# Helices against casein kinase I

Picture the face of a kinase where a glycine-rich loop meets a stretch of exposed backbone, with acidic side chains and tyrosines scattered around them. Our 88-residue helical minibinder covered that surface on casein kinase I from Paramecium.

The target: MQMKLIKQQSASALKPREKKTTQALNQPVIYPVDGYKLLNELSIGGFGCVYKAIEMKTNRPVAIKYSKENMEKEYRILNQLQNCQGVPQVYNFGQLNNTYYIVMELLNEDMYTISSKQKCFSIKTTILIAIKIIQVLSQIHKNGIRHRDIKPQNLMTKYSDSTIYLIDFGISLLQNDPLPDKYVDGTILYDPRIVHRRQEYRFIDDIEMAGYCLVDLLKGQLPWYKYIEGRESRIMQMKQEFLDAKSTNQLPIYPIFQFVEQNQNNDIPDHNKLITQLREVLQKQNIIEDYIYDWSSNELIPTPQFKARTVSFQSQKSKFQPENQEQNIALEGQIQFVNDQKYKFMK

The starting binder: MEEQLSDDNNERYRELRGIQEVLERRAARQGLSGGSGEDAERLDIARRTFYALQRQYRKAKDDPELQAQILEQMQQVINIAREILDSR

Predicted structure:
């Protein structure tokens, strides 16, 4: 029944005449989490959806990720990584009826959204975010975690600092996790070659995946984009050809690809060596490592020195966003409340 | 035999997800990701329908024939979204 309903609505509802009401009825039911006021949808995907919300006691803005699939493993991984810079703070985890939720730090924009609003990333920005991404990967790898889904949508900014945040640990592997069965996970555009070979995912493979992500941001495309409807074996072959090509050594992030080829083993690689090599590229091009990105506003440039802090990071400590309160009132009228009762199922 | 069909389904499922991400990027570059105008609304419906089909595919992990039917529907949604983008 659910299959027929979605298909019928898809075929019919792709015509503008049908209202957005039909669209809303096909979405998962979102339950309010006790102590939080739901605002607007931030994203939707195959996992479920993410909503902006306000923690009522503190007025702290948060993100709430909802899914029908059990997210306890993702929560445990996030919890283990709370000592890492570039991993969102996690505040809560629970279940309401058949829907799981994780409450976490509200971030700003992802690299996919930024890239859609502007031209390709500059050489400077690309190298600077490469360094930040490798630093985050170094920390999660030291904790025995392989992310497995590095893509522009999972790399996020926070306006109050220059850190690049890695999100969505939904398919991540902890060291002693059972190996996944057949690979249905990941994103074929950015998957490292090992995934196409159906072999065990390694720490170095996160770095290969990050490399493809950075080329896409720098160039606005990947060589295999137009072959996505072809066989996966051809895409794997094109990735191998890319890594073998002399022209790849002319990319500003070329050290990533040399490092990947030099570390084809199961060990945690030496991320600091790669970071040093990326910094050498900055020096050769006379680029200042100031972490001012293409999207950085002039207000992120430090105010006069007597204010001591660069742009305030008080969003982590600040609890109020007045515009969100107005949106809260409107959203509260639109959100279906199934149950106001608290649900405790983690314990 | 059923394992081979399941493997073939999973390969196609991955391919269709990749195509969807490319189409979403095309839509964003054309300014169609905001729900502004007829084509933007149709593309948003297609995107959300595709995600619903993804969830159904995962629920059907033990039913390769149902998975194959879901893949056909995912292909249809992709074809509609591509046609909208190509007509511009």

Every structure and binding outcome here was computed, and none was measured. Each design applied its edits to the binder that stood as the running best.

## The glycine-rich loop and the charged contacts

D44H, I45L and Y51K, all on helix 2, weakened predicted binding. Binder Ile45 had rested against target Ala13 and Leu14, whereas leucine only grazed Thr22. Binder Tyr51 had covered target Ile44, Gly45 and Gly46, but lysine reached only Gly46. Position 44 made no lasting contact either way, so lost packing seemed the likely cost.

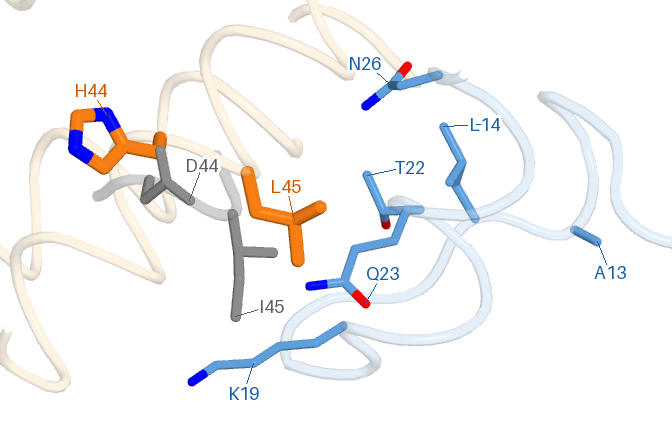
I45L and D44H near target Ala13, Leu14 and Thr22, with old side chains gray, new ones orange and target residues blue. Throughout, dashed lines are the polar contacts of just the one model drawn; a bond that most other predictions lack is treated as absent in the text.

Let's talk about D7I, E21R and R55M. They badly hurt predicted binding. Binder Asp7 and Glu21 had paired with target Lys182 and Lys151, while binder Arg55 hydrogen-bonded to the target's Gly45 backbone. Arginine facing Lys151 might have been repelled, but no reliable pose emerged to check that.

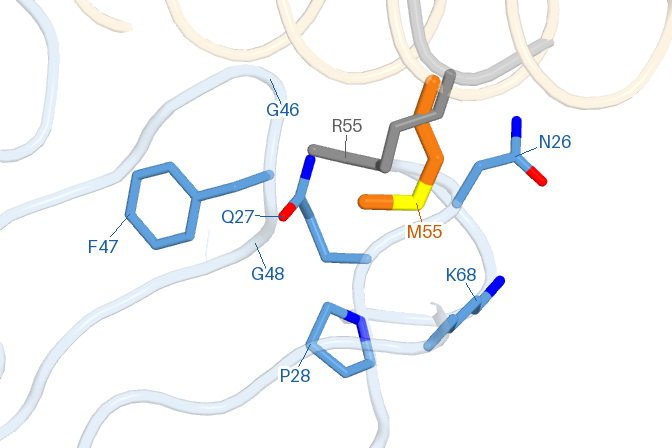
R55M beside target Asn26, Gly46 and Lys68.

Across helices 1 and 2, R25T and R48K in the binder sharply weakened modelled binding. Threonine kept Arg25's contact with target Tyr112 but lost the Asp216 salt bridge and the hydrogen bonds to Gly220 and Tyr225. Binder Lys48 still lay against target Ile44, without arginine's bridge to target Glu41. Both sites may have needed arginine's reach.

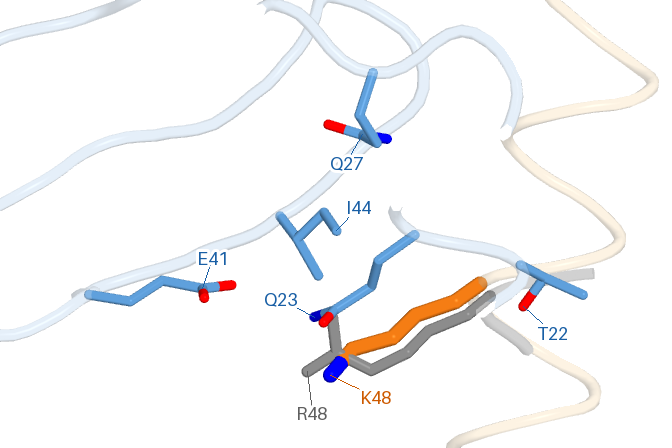
R48K among target Gln23, Glu41 and Ile44.

R14Q and D44E greatly weakened predicted binding. On helix 1, Arg14 had bridged to target Asp191 and Glu232 and bonded to the Asp185 backbone. The shorter, neutral glutamine merely brushed that region, and binder Glu44 hardly met the target. Leaving those acids without their partner was the likelier cause.

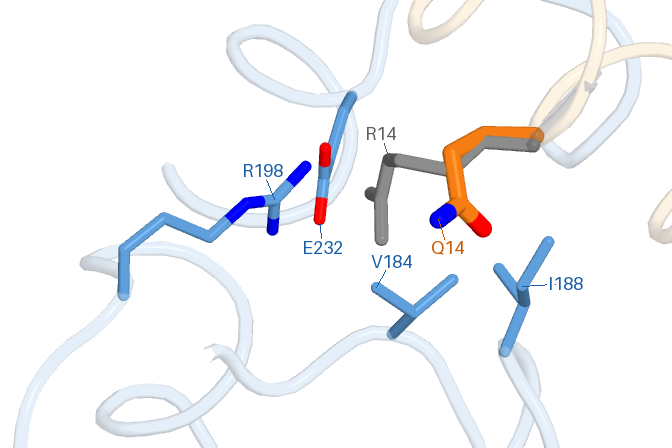
R14Q near target Val184, Arg198 and Glu232, with the old binder laid onto the new pose.

## The target's N-terminal segment and the rim

Now consider R42A and Q69R. They made little difference to predicted binding, and neither was kept. Binder position 42 went from skimming target Leu14 to skimming Pro16. Arg69, on helix 3, found target Met3, while binder Asp7 and Ile19 lost contacts as the pose moved.

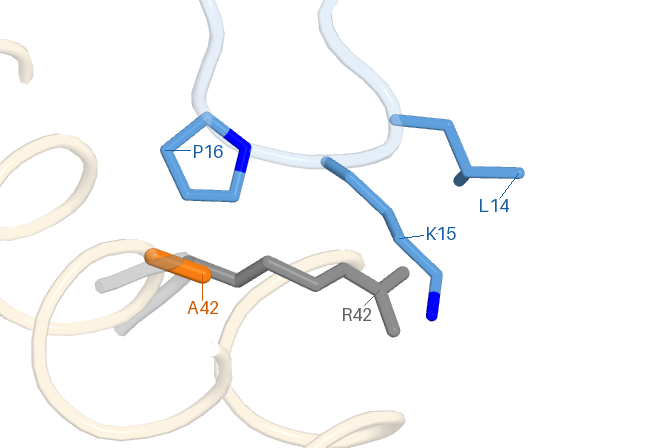
R42A beside target Leu14, Lys15 and Pro16.

Around the rim, E24R, Q56K and K59S in the binder weakened computed binding. Arg24 kept a backbone hydrogen bond to target Tyr112 and added packing there. Position 56 lost faint contact with target Gln2 and Ile6, and position 59 stayed unengaged. Binder Asp7 lost its salt bridge, but that had also happened in the previous design, so the contacts offered no clear explanation.

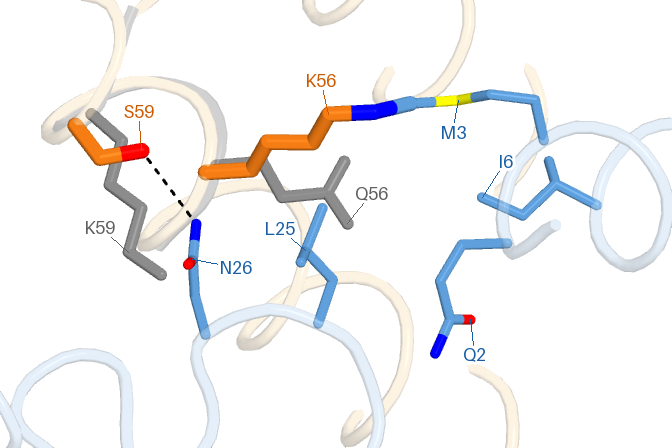
Q56K and K59S near target Gln2, Met3 and Ile6.

V22N and R48W lowered predicted affinity. On helix 1, Asn22 gained a hydrogen bond to target Glu229. Binder Trp48 spread across target Asn26, Gln27, Ile44 and Gly45 but gave up the Glu41 salt bridge. Broader packing apparently could not make up for the lost charge pairing and altered pose.

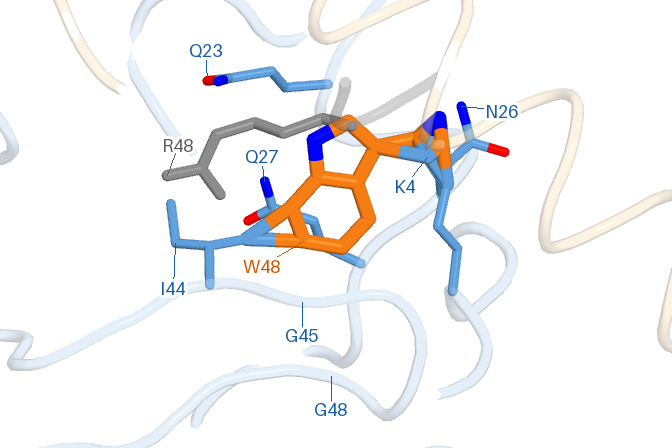
R48W among target Asn26, Gln27, Ile44 and Gly45.

## The exposed backbone and its flanks

Let's turn to R17K and E24M. They helped predicted binding, and this design became the running best. On helix 1, lysine donated hydrogen bonds to the backbone of target Val184 and Gly186, just as arginine had. Methionine preserved position 24's backbone bond to target Tyr112. The pose shifted, but these contacts did not explain the gain or single out either edit.

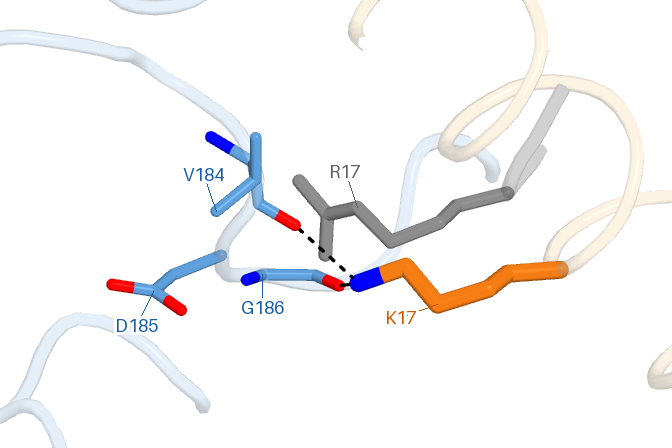
R17K beside target Val184, Asp185 and Gly186.

At two charged positions, E21Q and R48K in the binder greatly weakened predicted binding. Glutamine retained glutamate's hydrogen bond to target Gln153. Lysine again missed target Glu41, and binder Arg55 slipped off the glycine-rich loop. Suspicion grew that Arg48's salt bridge mattered, although that position was never edited alone.

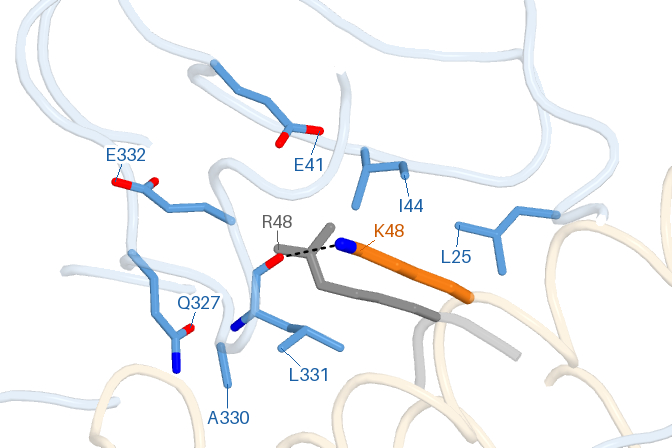
R48K near target Leu25, Glu41 and Ile44.

K17Y, R25Y and R55Y sharply reduced modelled affinity. Binder Tyr17 lost lysine's bonds to the target backbone. Tyr25 still lay against target Tyr112 and Tyr225 but had no charge to offer Asp216. Tyr55 traded backbone bonds for packing against target Asn26 and Lys68. The rings probably surrendered too much polar contact overall.

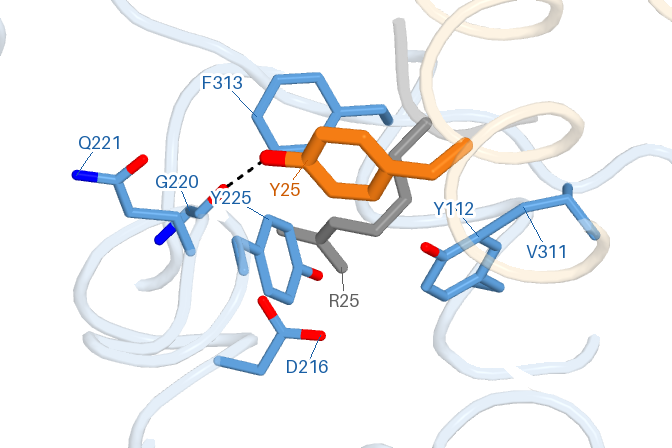
R25Y among target Tyr112, Asp216, Gly220 and Tyr225.

Let's talk about E21H, R55L and I80V. They left predicted binding about the same and were not carried forward. Histidine maintained the bond to target Gln153, and Val80, on helix 3, settled against target Ala11 and Leu14. Leucine replaced Arg55's backbone bonds with packing against target Asn26, Lys68 and Glu69, suggesting that position 55 could manage without a charge.

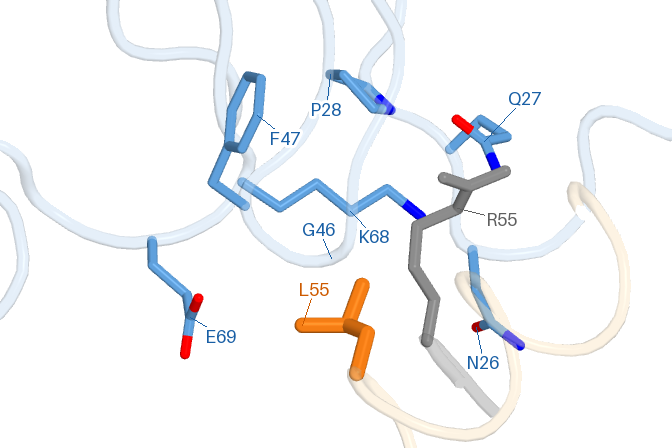
R55L beside target Asn26, Lys68 and Glu69.

Along helix 1, S6Q, E21H and R29S in the binder severely weakened predicted binding. Position 6 still only grazed target Lys182, and histidine kept Gln153 while adding target Tyr190. Serine lost Arg29's hydrogen bond to the target's Gly220 backbone. Since E21H had been tolerated in other company, R29S was the leading suspect.

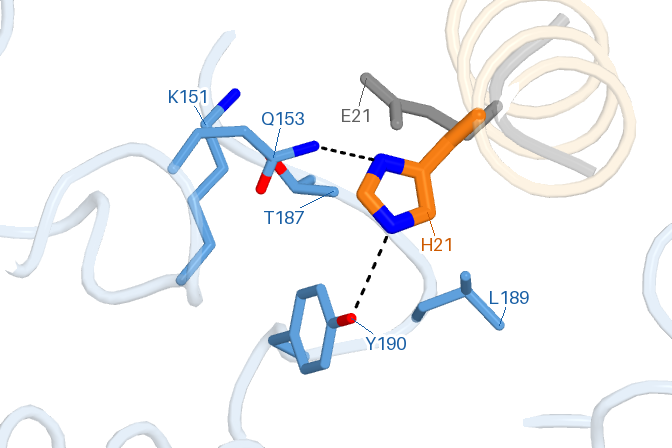
E21H near target Lys151, Gln153 and Tyr190.

## The acidic patches and neighbouring nonpolar surfaces

N10D, E41Q and R55Y strengthened predicted binding, and all three joined the running best. Binder position 10 stayed against target Val184, while binder position 41 remained without a steady partner. Tyrosine exchanged Arg55's backbone bonds for packing against target Lys68 and Glu69, whose carbon stems may suit a ring. R55Y had also appeared in the unfavorable three-tyrosine design, however, and its own contribution was not isolated.

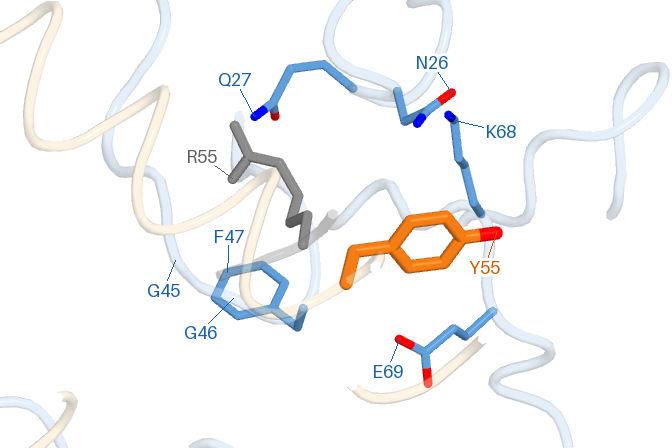
R55Y beside target Gly46, Lys68 and Glu69.

Now take R14M, R25F and Y55F. They badly hurt modelled binding. Methionine lost Arg14's bridges to target Asp191 and Glu232. Binder Phe25 kept its packing against the target tyrosines but lost Asp216, while Phe55 still met target Lys68 and Glu69. Nonpolar contact again seemed a poor substitute for arginine beside these acids.

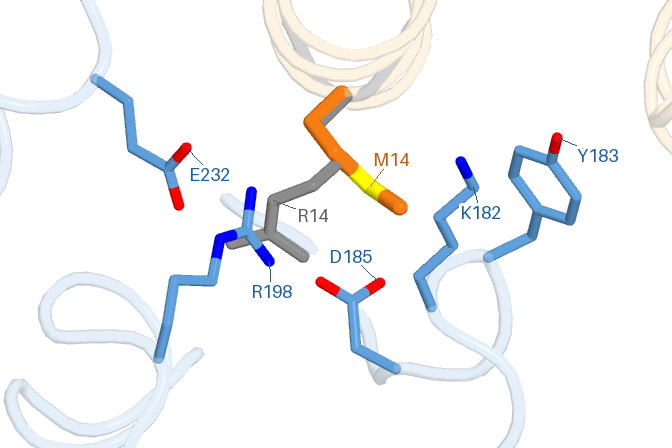
R14M near target Tyr183, Asp185 and Glu232, with the old binder laid onto the new pose.

On helix 1, I19V and R26H in the binder left predicted binding roughly as it was, and neither was retained. Valine, a carbon smaller than isoleucine, still reached target Ile228 and Glu229. Histidine only brushed target Tyr225, from a position that had held no steady contact.

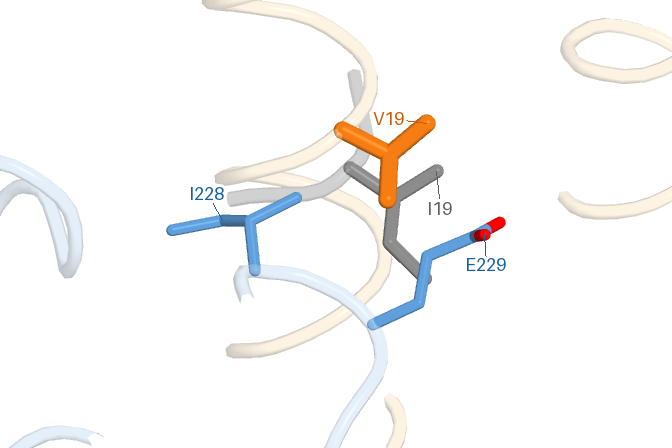
I19V beside target Ile228 and Glu229.

## The whole interface

The best design overall carried N10D, R17K, E24M, E41Q and R55Y. It was predicted to bind better than the start, with a confidently modelled interface.

Its sequence: MEEQLSDDNDERYRELKGIQEVLMRRAARQGLSGGSGEDAQRLDIARRTFYALQYQYRKAKDDPELQAQILEQMQQVINIAREILDSR

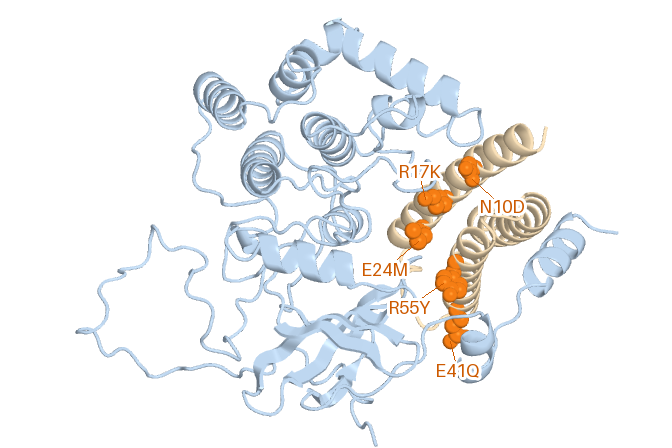
The final complex, with the target pale blue, the binder pale orange and side chains that differ from the start as orange spheres.

So what did this target want? Because edits always came in groups, the answer remained an inference. The predictions favored binder arginines facing target acids: Arg14 with Asp191 and Glu232, Arg25 with Asp216, and Arg48 with Glu41. They also favored long hydrogen-bond donors at binder positions 17 and 29, reaching the target's backbone.

For packing, they favored binder Ile45 near target Leu14 and binder Tyr51 over the glycine-rich loop. Binder position 55 accepted leucine or tyrosine in suitable company, and position 19 accepted valine. They argued against replacing the three anchoring arginines, even with lysine at position 48, and against trading their salt bridges for nonpolar bulk.